# Mutating a minibinder against a Bacteroidota pyrophosphokinase

This site on 2-amino-4-hydroxy-6-hydroxymethyldihydropteridine pyrophosphokinase sets nonpolar helical surface beside a highly charged loop. A binder must cover the first without stranding the polar groups of the second. No experiment stands behind what follows: all structures and binding effects are computed.

Target sequence: MVKLSHTSGTMHALLLLGSNQGDAYALLQSAISSLSAEMALIEQGSVYQTAAWGFEGPPFLNQVIEVRFKGSAHALLATCLAIEVQHGRVRNPAVEGYESRSMDIDILLIANEVVDSETLKVPHPRMLERRFVMLPLAEKWSSWTHPLKNQHIAALFLACKDEIDVDLWENLNTFKA

Starting binder, 63 residues: MDPYARYLSPRDYRRYQRYRQQGYSPLQALFAQRNLERRRSGRLSERAQQLDRRVFQKILAAQ

Co-folded model of the target and the binder:
């Protein structure tokens, strides 16, 4: 059965936002605000924290969001890349070639689309092996289908073998939990 | 063939099958088998295991 709302010139996408630099939570919210200026924000997942090994850097905060956008998958990619640049590609002038990022925006799924181009692969090629992706997806998008596996996110999450610790990130206002 | 057979070791698949024979749905049997293995390994913290259970309850509610 074809859903008319999904073919009316808009599509839904699941995006994974990540940051481990500066005030990572503030950066996530700023990127979401920038995305919301370009497209409809449909749903926000919980914020999750991945424990860092040793002292190599602060932990990552990750968040999945659902958006509804117009245009091509590559246009969506271009918007995401522009927002990443706005939020912190940092060159260190003292070190030639050095570049760090304070914000990553990955496209995980675009409805039932499969994209396989030089610059964009959808579904994201490594999503199914990563617990920090699959656990947040299963929280709110368990009924979505991965179009290459032809299987619900619920089952794919339970099949995910990655055992890295992923925790719910909680702010000071914990009585809402 | 069960679609999850390639993802489970023979021992884990036998445990999965025992849960299925007890009436567990495929998702419930998969979670039960995986949860027991992860608790025995100790690689996930207690907080992370509680989170898995909360997410699994949301999965069941969405069925």
């Amino acid at each position: 059965m074809v859903k008319l709302s999904h073919t009316s010139g808009t599509m839904h996408a699941l995006l994974l936002l990540g940051s481990n630099q500066g005030d990572a939570y503030a950066l996530l919210q700023s990127a979401i605000s920038s995305l919301s200026a370009e497209m409809a924000l449909i749903e926000q997942g919980s914020v999750y924290q991945t424990a860092a090994w040793g002292f190599e850097g602060p932990p990552f905060l990750n968040q999945v969001i659902e958006v509804r956008f117009k245009g091509s998958a590559h246009a969506l990619l271009a918007t995401c890349l522009a927002i990443e640049v706005q939020h912190g590609r940092v060159r260190n002038p003292a070190v030639e070639g050095y570049e760090s990022r304070s914000m990553d925006i990955d496209i995980l799924l675009i409805a039932n689309e499969v994209v396989d181009s030089e610059t964009l692969k959808v579904p994201h090629p490594r999503m199914l092996e990563r617990r920090f992706v699959m656990l947040p997806l299963a929280e709110k998008w368990s009924s979505w289908t991965h179009p290459l596996k032809n299987q619900h996110i619920a089952a794919l999450f339970l099949a995910c073998k990655d055992e890295i610790d992923v925790d719910l990130w909680e702010n000071l206002n914990t009585f809402k939990a | 063939m069960d679609p999850y057979a390639r993802y489970l070791s023979p021992r884990d698949y036998r445990r999965y099958q025992r849960y299925r024979q007890q009436g567990y749905s495929p998702l419930q049997a998969l979670f039960a088998q995986r949860n027991l293995e992860r608790r025995r390994s100790g690689r996930l913290s207690e907080r992370a295991q509680q989170l898995d259970r909360r997410v699994f309850q949301k999965i069941l509610a969405a069925q």

Each step mutates the running best and is compared with it.

## 1. S9D and R34Q

Predicted affinity rises with S9D and R34Q, and both are carried forward. In the binder's opening loop, Ser9 has no steady contact, whereas Asp9 grazes target Lys161. In helix 2, Gln34 keeps the arginine's packing on target Leu158 and its hydrogen bond to the Phe157 backbone, and adds bonds to the backbone of Leu158 and Cys160. An amide, both donor and acceptor, plausibly suits this exposed backbone, though neither mutation is isolated.

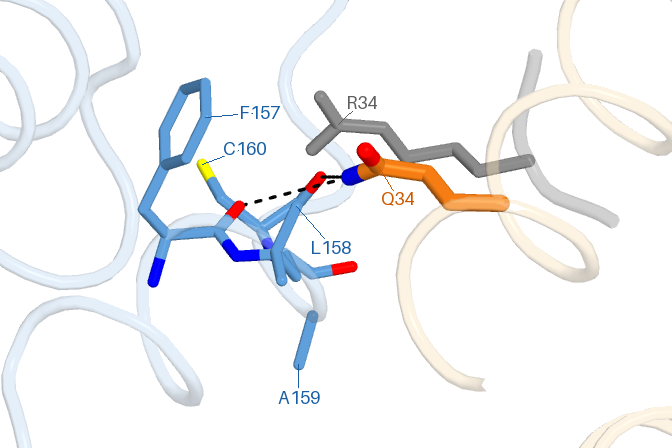
R34Q near target Phe157, Leu158 and Cys160, with the old side chain gray, the new one orange and target residues blue. These views use one predicted model apiece and draw its polar contacts as dashes; a bond that most other predictions lack is treated as absent in the text.

## 2. R54Y and V55Q

The pair R54Y and V55Q is computed to be strongly unfavorable. In helix 3, Arg54 has no lasting contact, while Val55 packs against target Leu135, Ala138 and Phe157. The variant cannot be placed reliably, perhaps because a polar amide suits that nonpolar patch poorly.

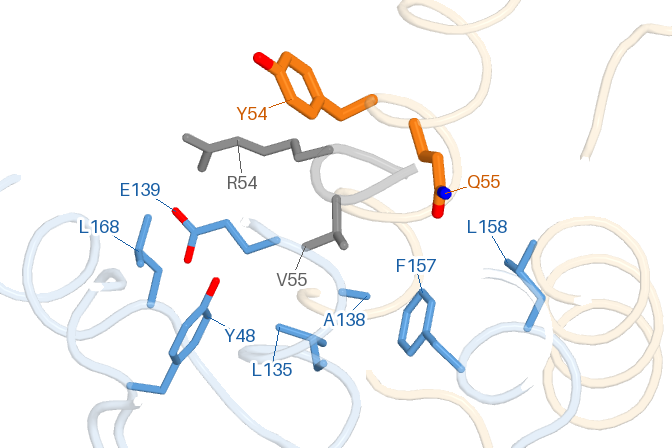
V55Q and R54Y, overlaid on the earlier pose, near target Leu135, Ala138 and Phe157.

## 3. F31Y and A48I

With F31Y and A48I, the binder is far less likely to bind, by the model. Phe31 in helix 2 rests on target Leu158, and Ala48 in helix 3 hydrogen-bonds through its backbone to target Arg131. No dependable pose emerges; either the added hydroxyl or the branched bulk could be responsible.

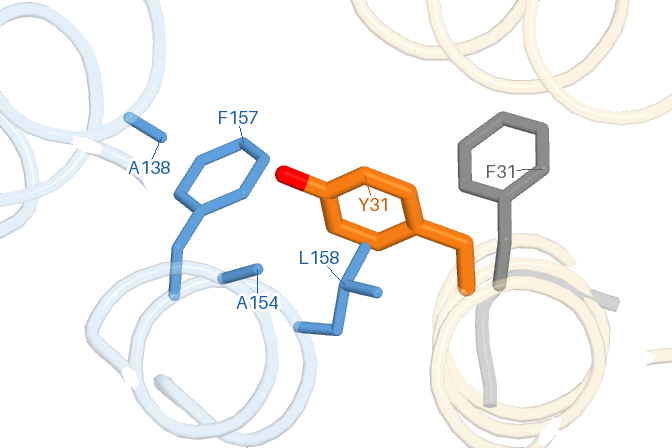
F31Y, overlaid on the earlier pose, near target Phe157 and Leu158.

## 4. Y7S and L30M

Together, Y7S and L30M are computed to be favorable, and both join the running best. Tyr7 in the opening loop only brushes target Gln151 and Leu156, whereas Ser7 hydrogen-bonds to Gln151. In helix 2, Met30 stays on target Leu158 and trades Ala155 for Ala159. Binder Arg38 gains a salt bridge to target Asp165, although it and Gln34 lose bonds to the target backbone. The new serine bond or methionine's flexible reach could explain the gain.

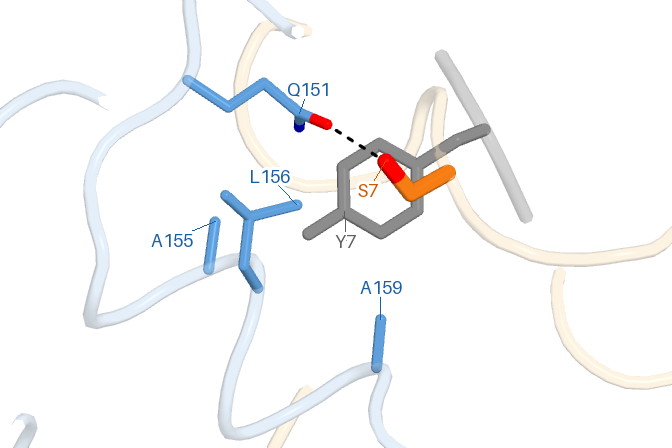
Y7S near target Gln151 and Leu156.

## 5. Q34W and I59W

Q34W and I59W make predicted affinity fall steeply. Binder Gln34 bonds to the backbone of target Phe157, and Ile59 in helix 3 packs on Ala138, Ala154 and Phe157. The variant has no credible placement, and large indole rings may not fit at these positions.

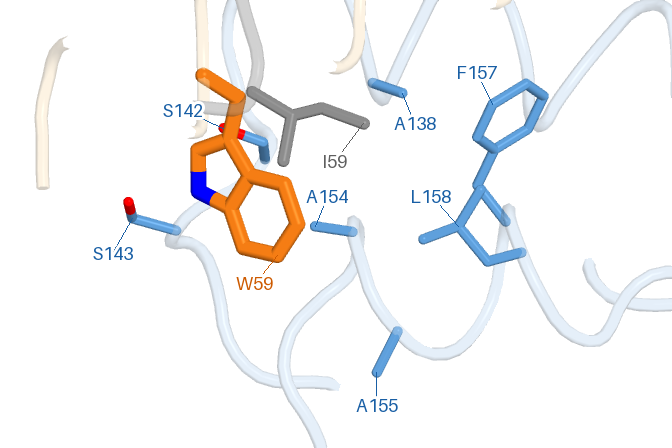
I59W near target Ala138, Ala154 and Phe157.

## 6. R6K and F31L

Binding becomes much less likely, by the model, with R6K and F31L. Arg6 in the opening loop bonds to the backbone of target Asn150 and packs on Gln151; Lys6 holds neither contact. Leu31 touches target Ala154 and Ala155 as well as Leu158, but the binder shifts, and its Pro3 and Ser7 lose their bonds to Gln151. The wider packing apparently does not compensate for the loosened loop.

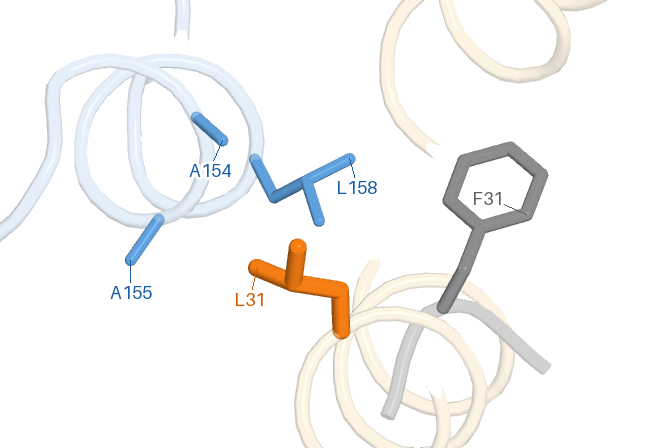
F31L near target Ala154, Ala155 and Leu158, with the old binder overlaid on the new pose.

## 7. A48D

A48D alone is computed to be highly unfavorable. Binder Ala48 lies in light contact with target Asp165, and the variant finds no convincing pose. Aspartate probably adds both bulk and repulsive charge where there is little room.

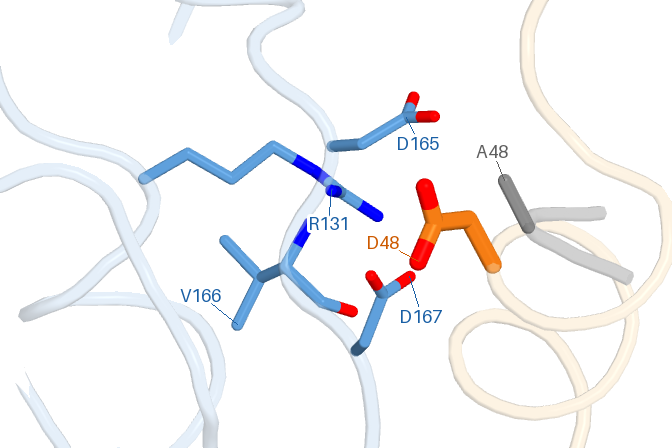
A48D near target Arg131, Asp165 and Asp167.

## 8. L27P and R47K

Predicted affinity falls sharply with L27P and R47K. Leu27 in helix 2 just reaches target Leu158, and Arg47 in helix 3 packs on target Asp167. The variant's position is uncertain. Proline could distort the helix, but the lysine cannot be ruled out as the cause.

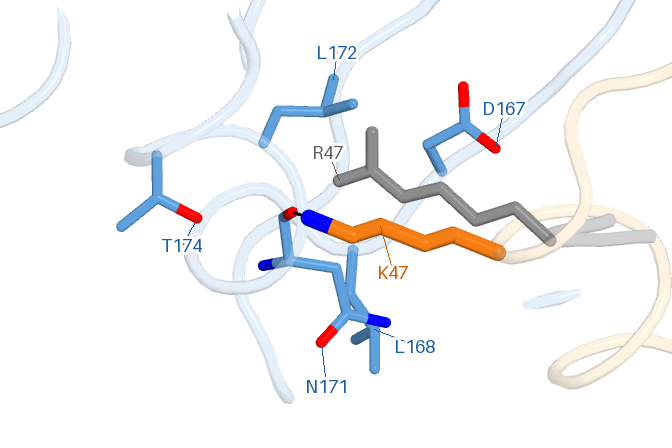
R47K near target Asp167 and Leu168.

## 9. Y4E

Y4E leaves the binder more likely to bind, by the model, and is kept. Tyr4 in the opening loop skims target Gln151 and Ala155, whereas Glu4 bonds to Gln151 through its backbone. Binder Gln34 regains its bond to the target backbone at Leu158, and Arg38 its bonds at Cys160 and Asp162, while losing the Asp165 salt bridge. Binder Ile59 leaves target Ala138. Since the new bond does not use the carboxylate, the benefit may be indirect, through a better-seated loop.

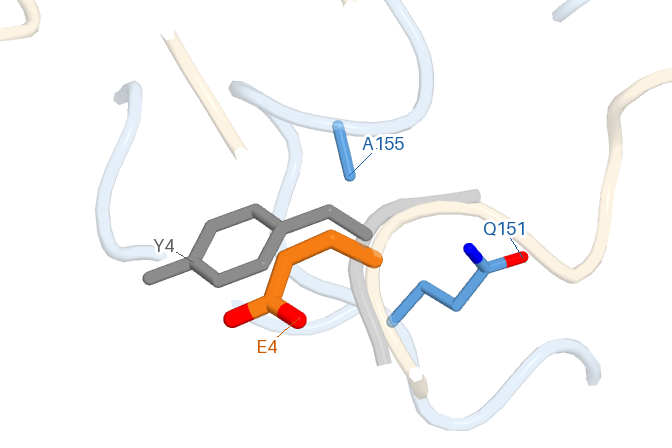
Y4E near target Gln151 and Ala155.

## 10. D9A and M30Q

Combining D9A and M30Q is computed to be very unfavorable. Binder Asp9 by now forms a salt bridge with target Lys161, which alanine cannot make. Met30 covers target Ala155, Leu158 and Ala159, but Gln30 keeps only Leu158. Binder Pro3 and Arg6 also lose hydrogen bonds. Lost charge pairing and lost nonpolar cover may both contribute.

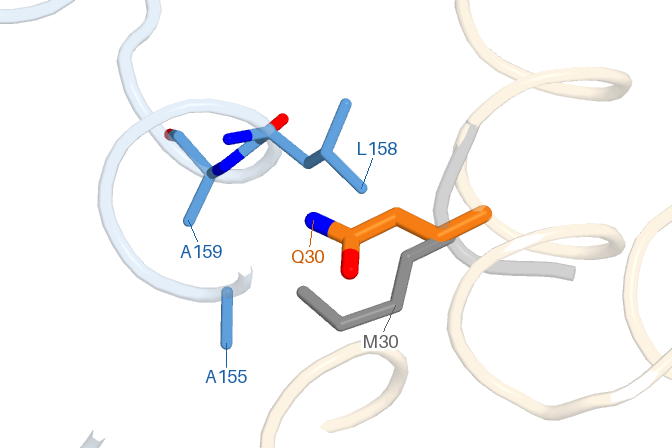
M30Q near target Ala155, Leu158 and Ala159.

## 11. M30L and F31K

After M30L and F31K, predicted affinity falls a long way. Both helix 2 residues pack on target Leu158 beforehand, and the variant yields no trustworthy pose. Earlier designs dock with Leu30, so the charged lysine is the likelier cause.

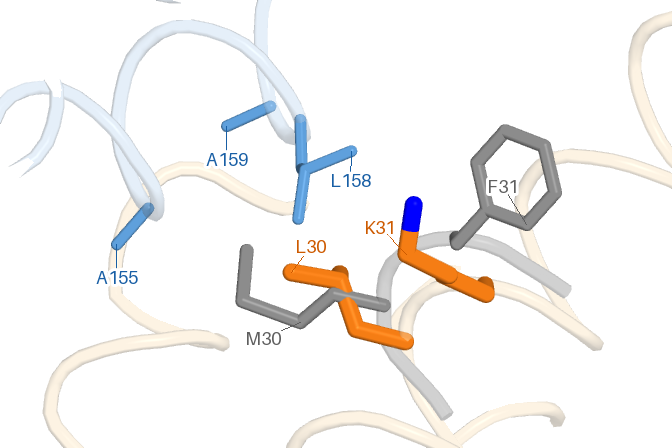
F31K and M30L, overlaid on the earlier pose, near target Ala155, Leu158 and Ala159.

## 12. V55N

The V55N variant is much less likely to bind, by the model. Binder Val55 sits against target Leu135, Ala138 and Phe157, and with asparagine no pose is secure. Because asparagine is close to valine in size, this result and step 2 suggest that the patch resists polar groups.

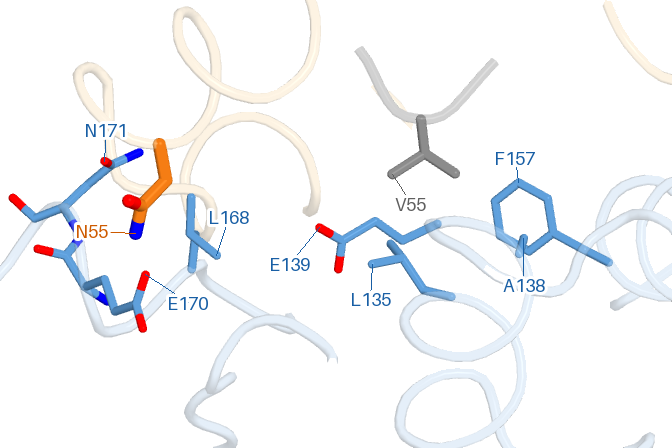
V55N, overlaid on the earlier pose, near target Leu135, Ala138 and Phe157.

## 13. F31K

On its own, F31K is computed to be severely unfavorable. Lysine replaces the binder ring that lies on target Leu158, and no reliable pose remains. This mutation could thus account for step 11. Given the tyrosine and leucine variants, the position may need phenylalanine's shape as well as its nonpolar character.

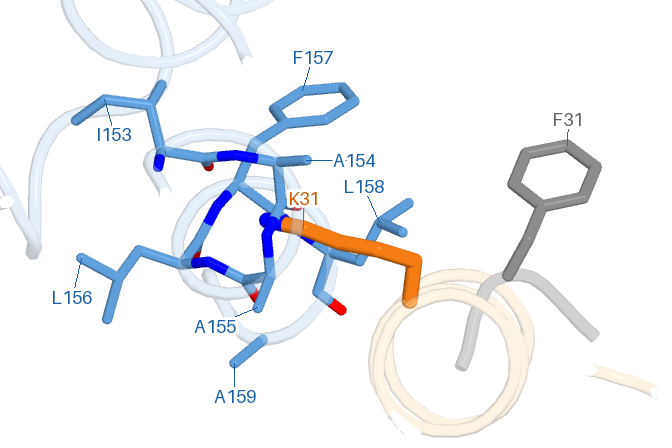
F31K, overlaid on the earlier pose, near target Ala154, Ala155 and Leu158.

## 14. L51F

Predicted affinity falls heavily with L51F. Leu51 in helix 3 packs on target Tyr48, Leu135 and Asp167; Phe51 keeps the first two and exchanges Asp167 for Leu168. These similar contacts do not explain so large a loss, though the rigid ring may fit less well.

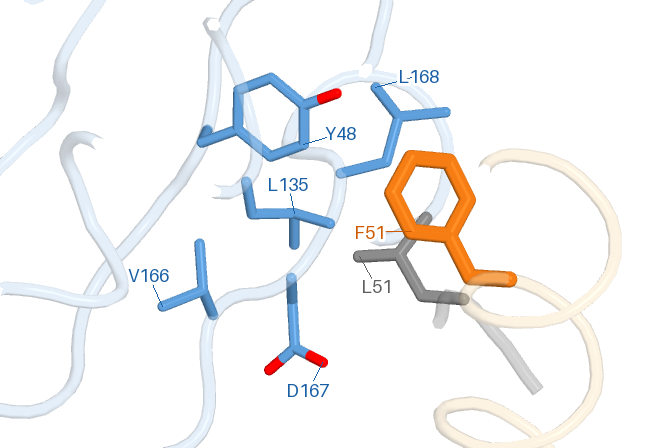
L51F near target Tyr48, Leu135, Asp167 and Leu168.

## 15. F31K and L51I

F31K with L51I makes binding far less likely, by the model. The mutations alter the binder's contacts with target Leu158 and with Tyr48, Leu135 and Asp167, and the complex cannot be modelled with confidence. F31K does this alone, so isoleucine's effect stays unknown.

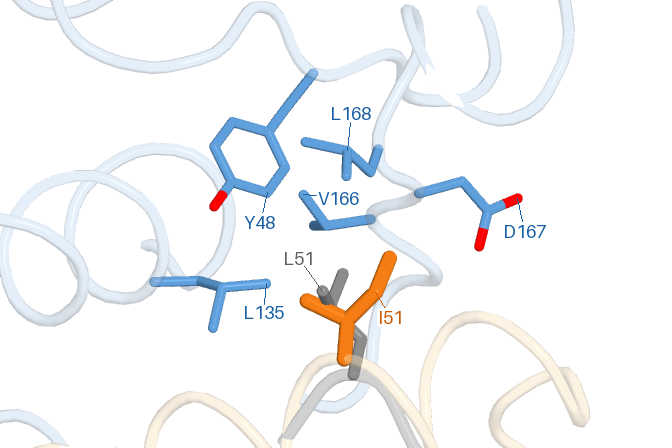
L51I near target Tyr48, Leu135 and Asp167.

## 16. F31V and R38H

The combination of F31V and R38H is computed to be strongly unfavorable. Val31 still touches target Leu158. Arg38 in helix 2, despite the nearby like charge of target Arg131, bonds to the backbone of Cys160 and Asp162, whereas the shorter His38 only grazes Glu163. Binder Gln34 also loses its bond to target Phe157. The weakened polar network is a plausible cause, but the smaller valine may share responsibility.

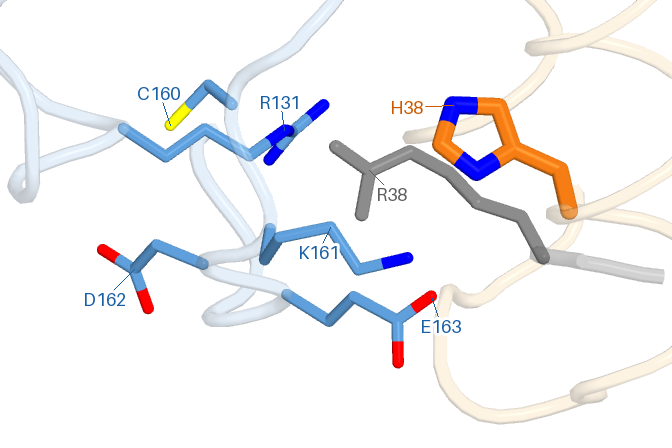
R38H near target Arg131, Cys160, Asp162 and Glu163.

## 17. A48M

With A48M, predicted affinity falls, though less drastically. Binder Ala48 lightly touches target Arg131, Asp165 and Val166. Met48 packs on Arg131, but binder Leu44 loses Arg131 and Glu163, and Ser45 loses its backbone bond to Asp165. Like the isoleucine and aspartate variants, this suggests that larger side chains crowd the site.

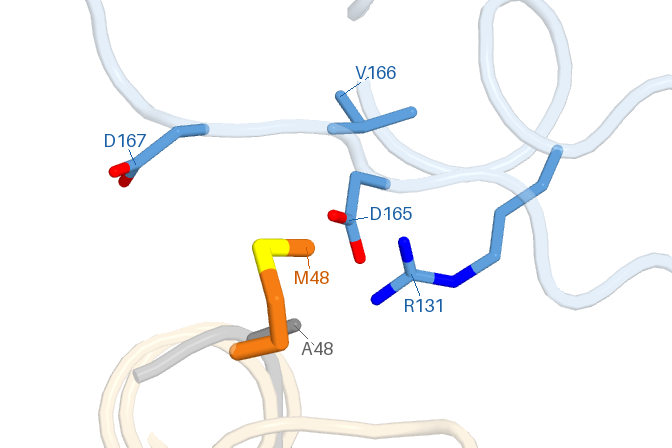
A48M near target Arg131, Asp165 and Val166.

## What the target favors

The best design comes from step 9 and carries Y4E, Y7S, S9D, L30M and R34Q. It is far more likely to bind than the start, by the model, and its interface is predicted with confidence.

Final sequence: MDPEARSLDPRDYRRYQRYRQQGYSPLQAMFAQQNLERRRSGRLSERAQQLDRRVFQKILAAQ

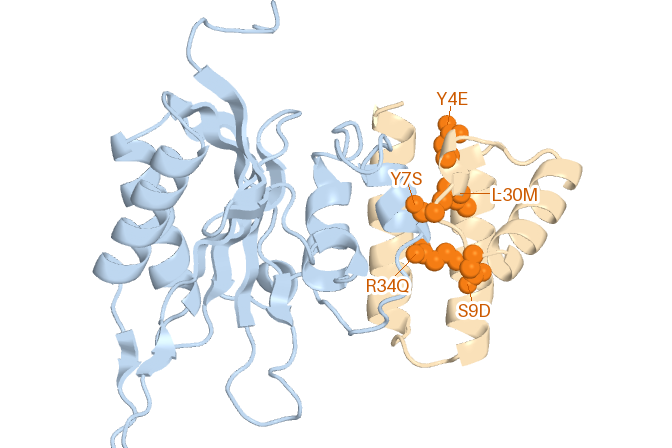
The final complex, with the target pale blue, the binder pale orange and the changed side chains as orange spheres.

The predictions favor closely fitted nonpolar side chains at the center: binder Met30, Phe31 and Phe56 on target Leu158, Val55 and Ile59 on Phe157, and Leu51 on Tyr48 and Leu135. Binder position 48 fares best as alanine.

Around this core, they favor polar partners. Binder Gln34 and Arg38 bond to the target backbone between Phe157 and Asp162. In the opening loop, Arg6 reaches the backbone of target Lys149 and Asn150, while Ser7 and the Glu4 backbone engage Gln151. Binder Asp9 and Asp12 pair with target Lys161, Asp52 with Arg131, and Lys58 with Glu139. Many of these roles rest on contacts or paired mutations rather than isolated changes.

The clearest things to avoid, according to the predictions, are lysine at binder position 31, a polar amide at 55, an aromatic ring at 51, and added bulk or negative charge at 48.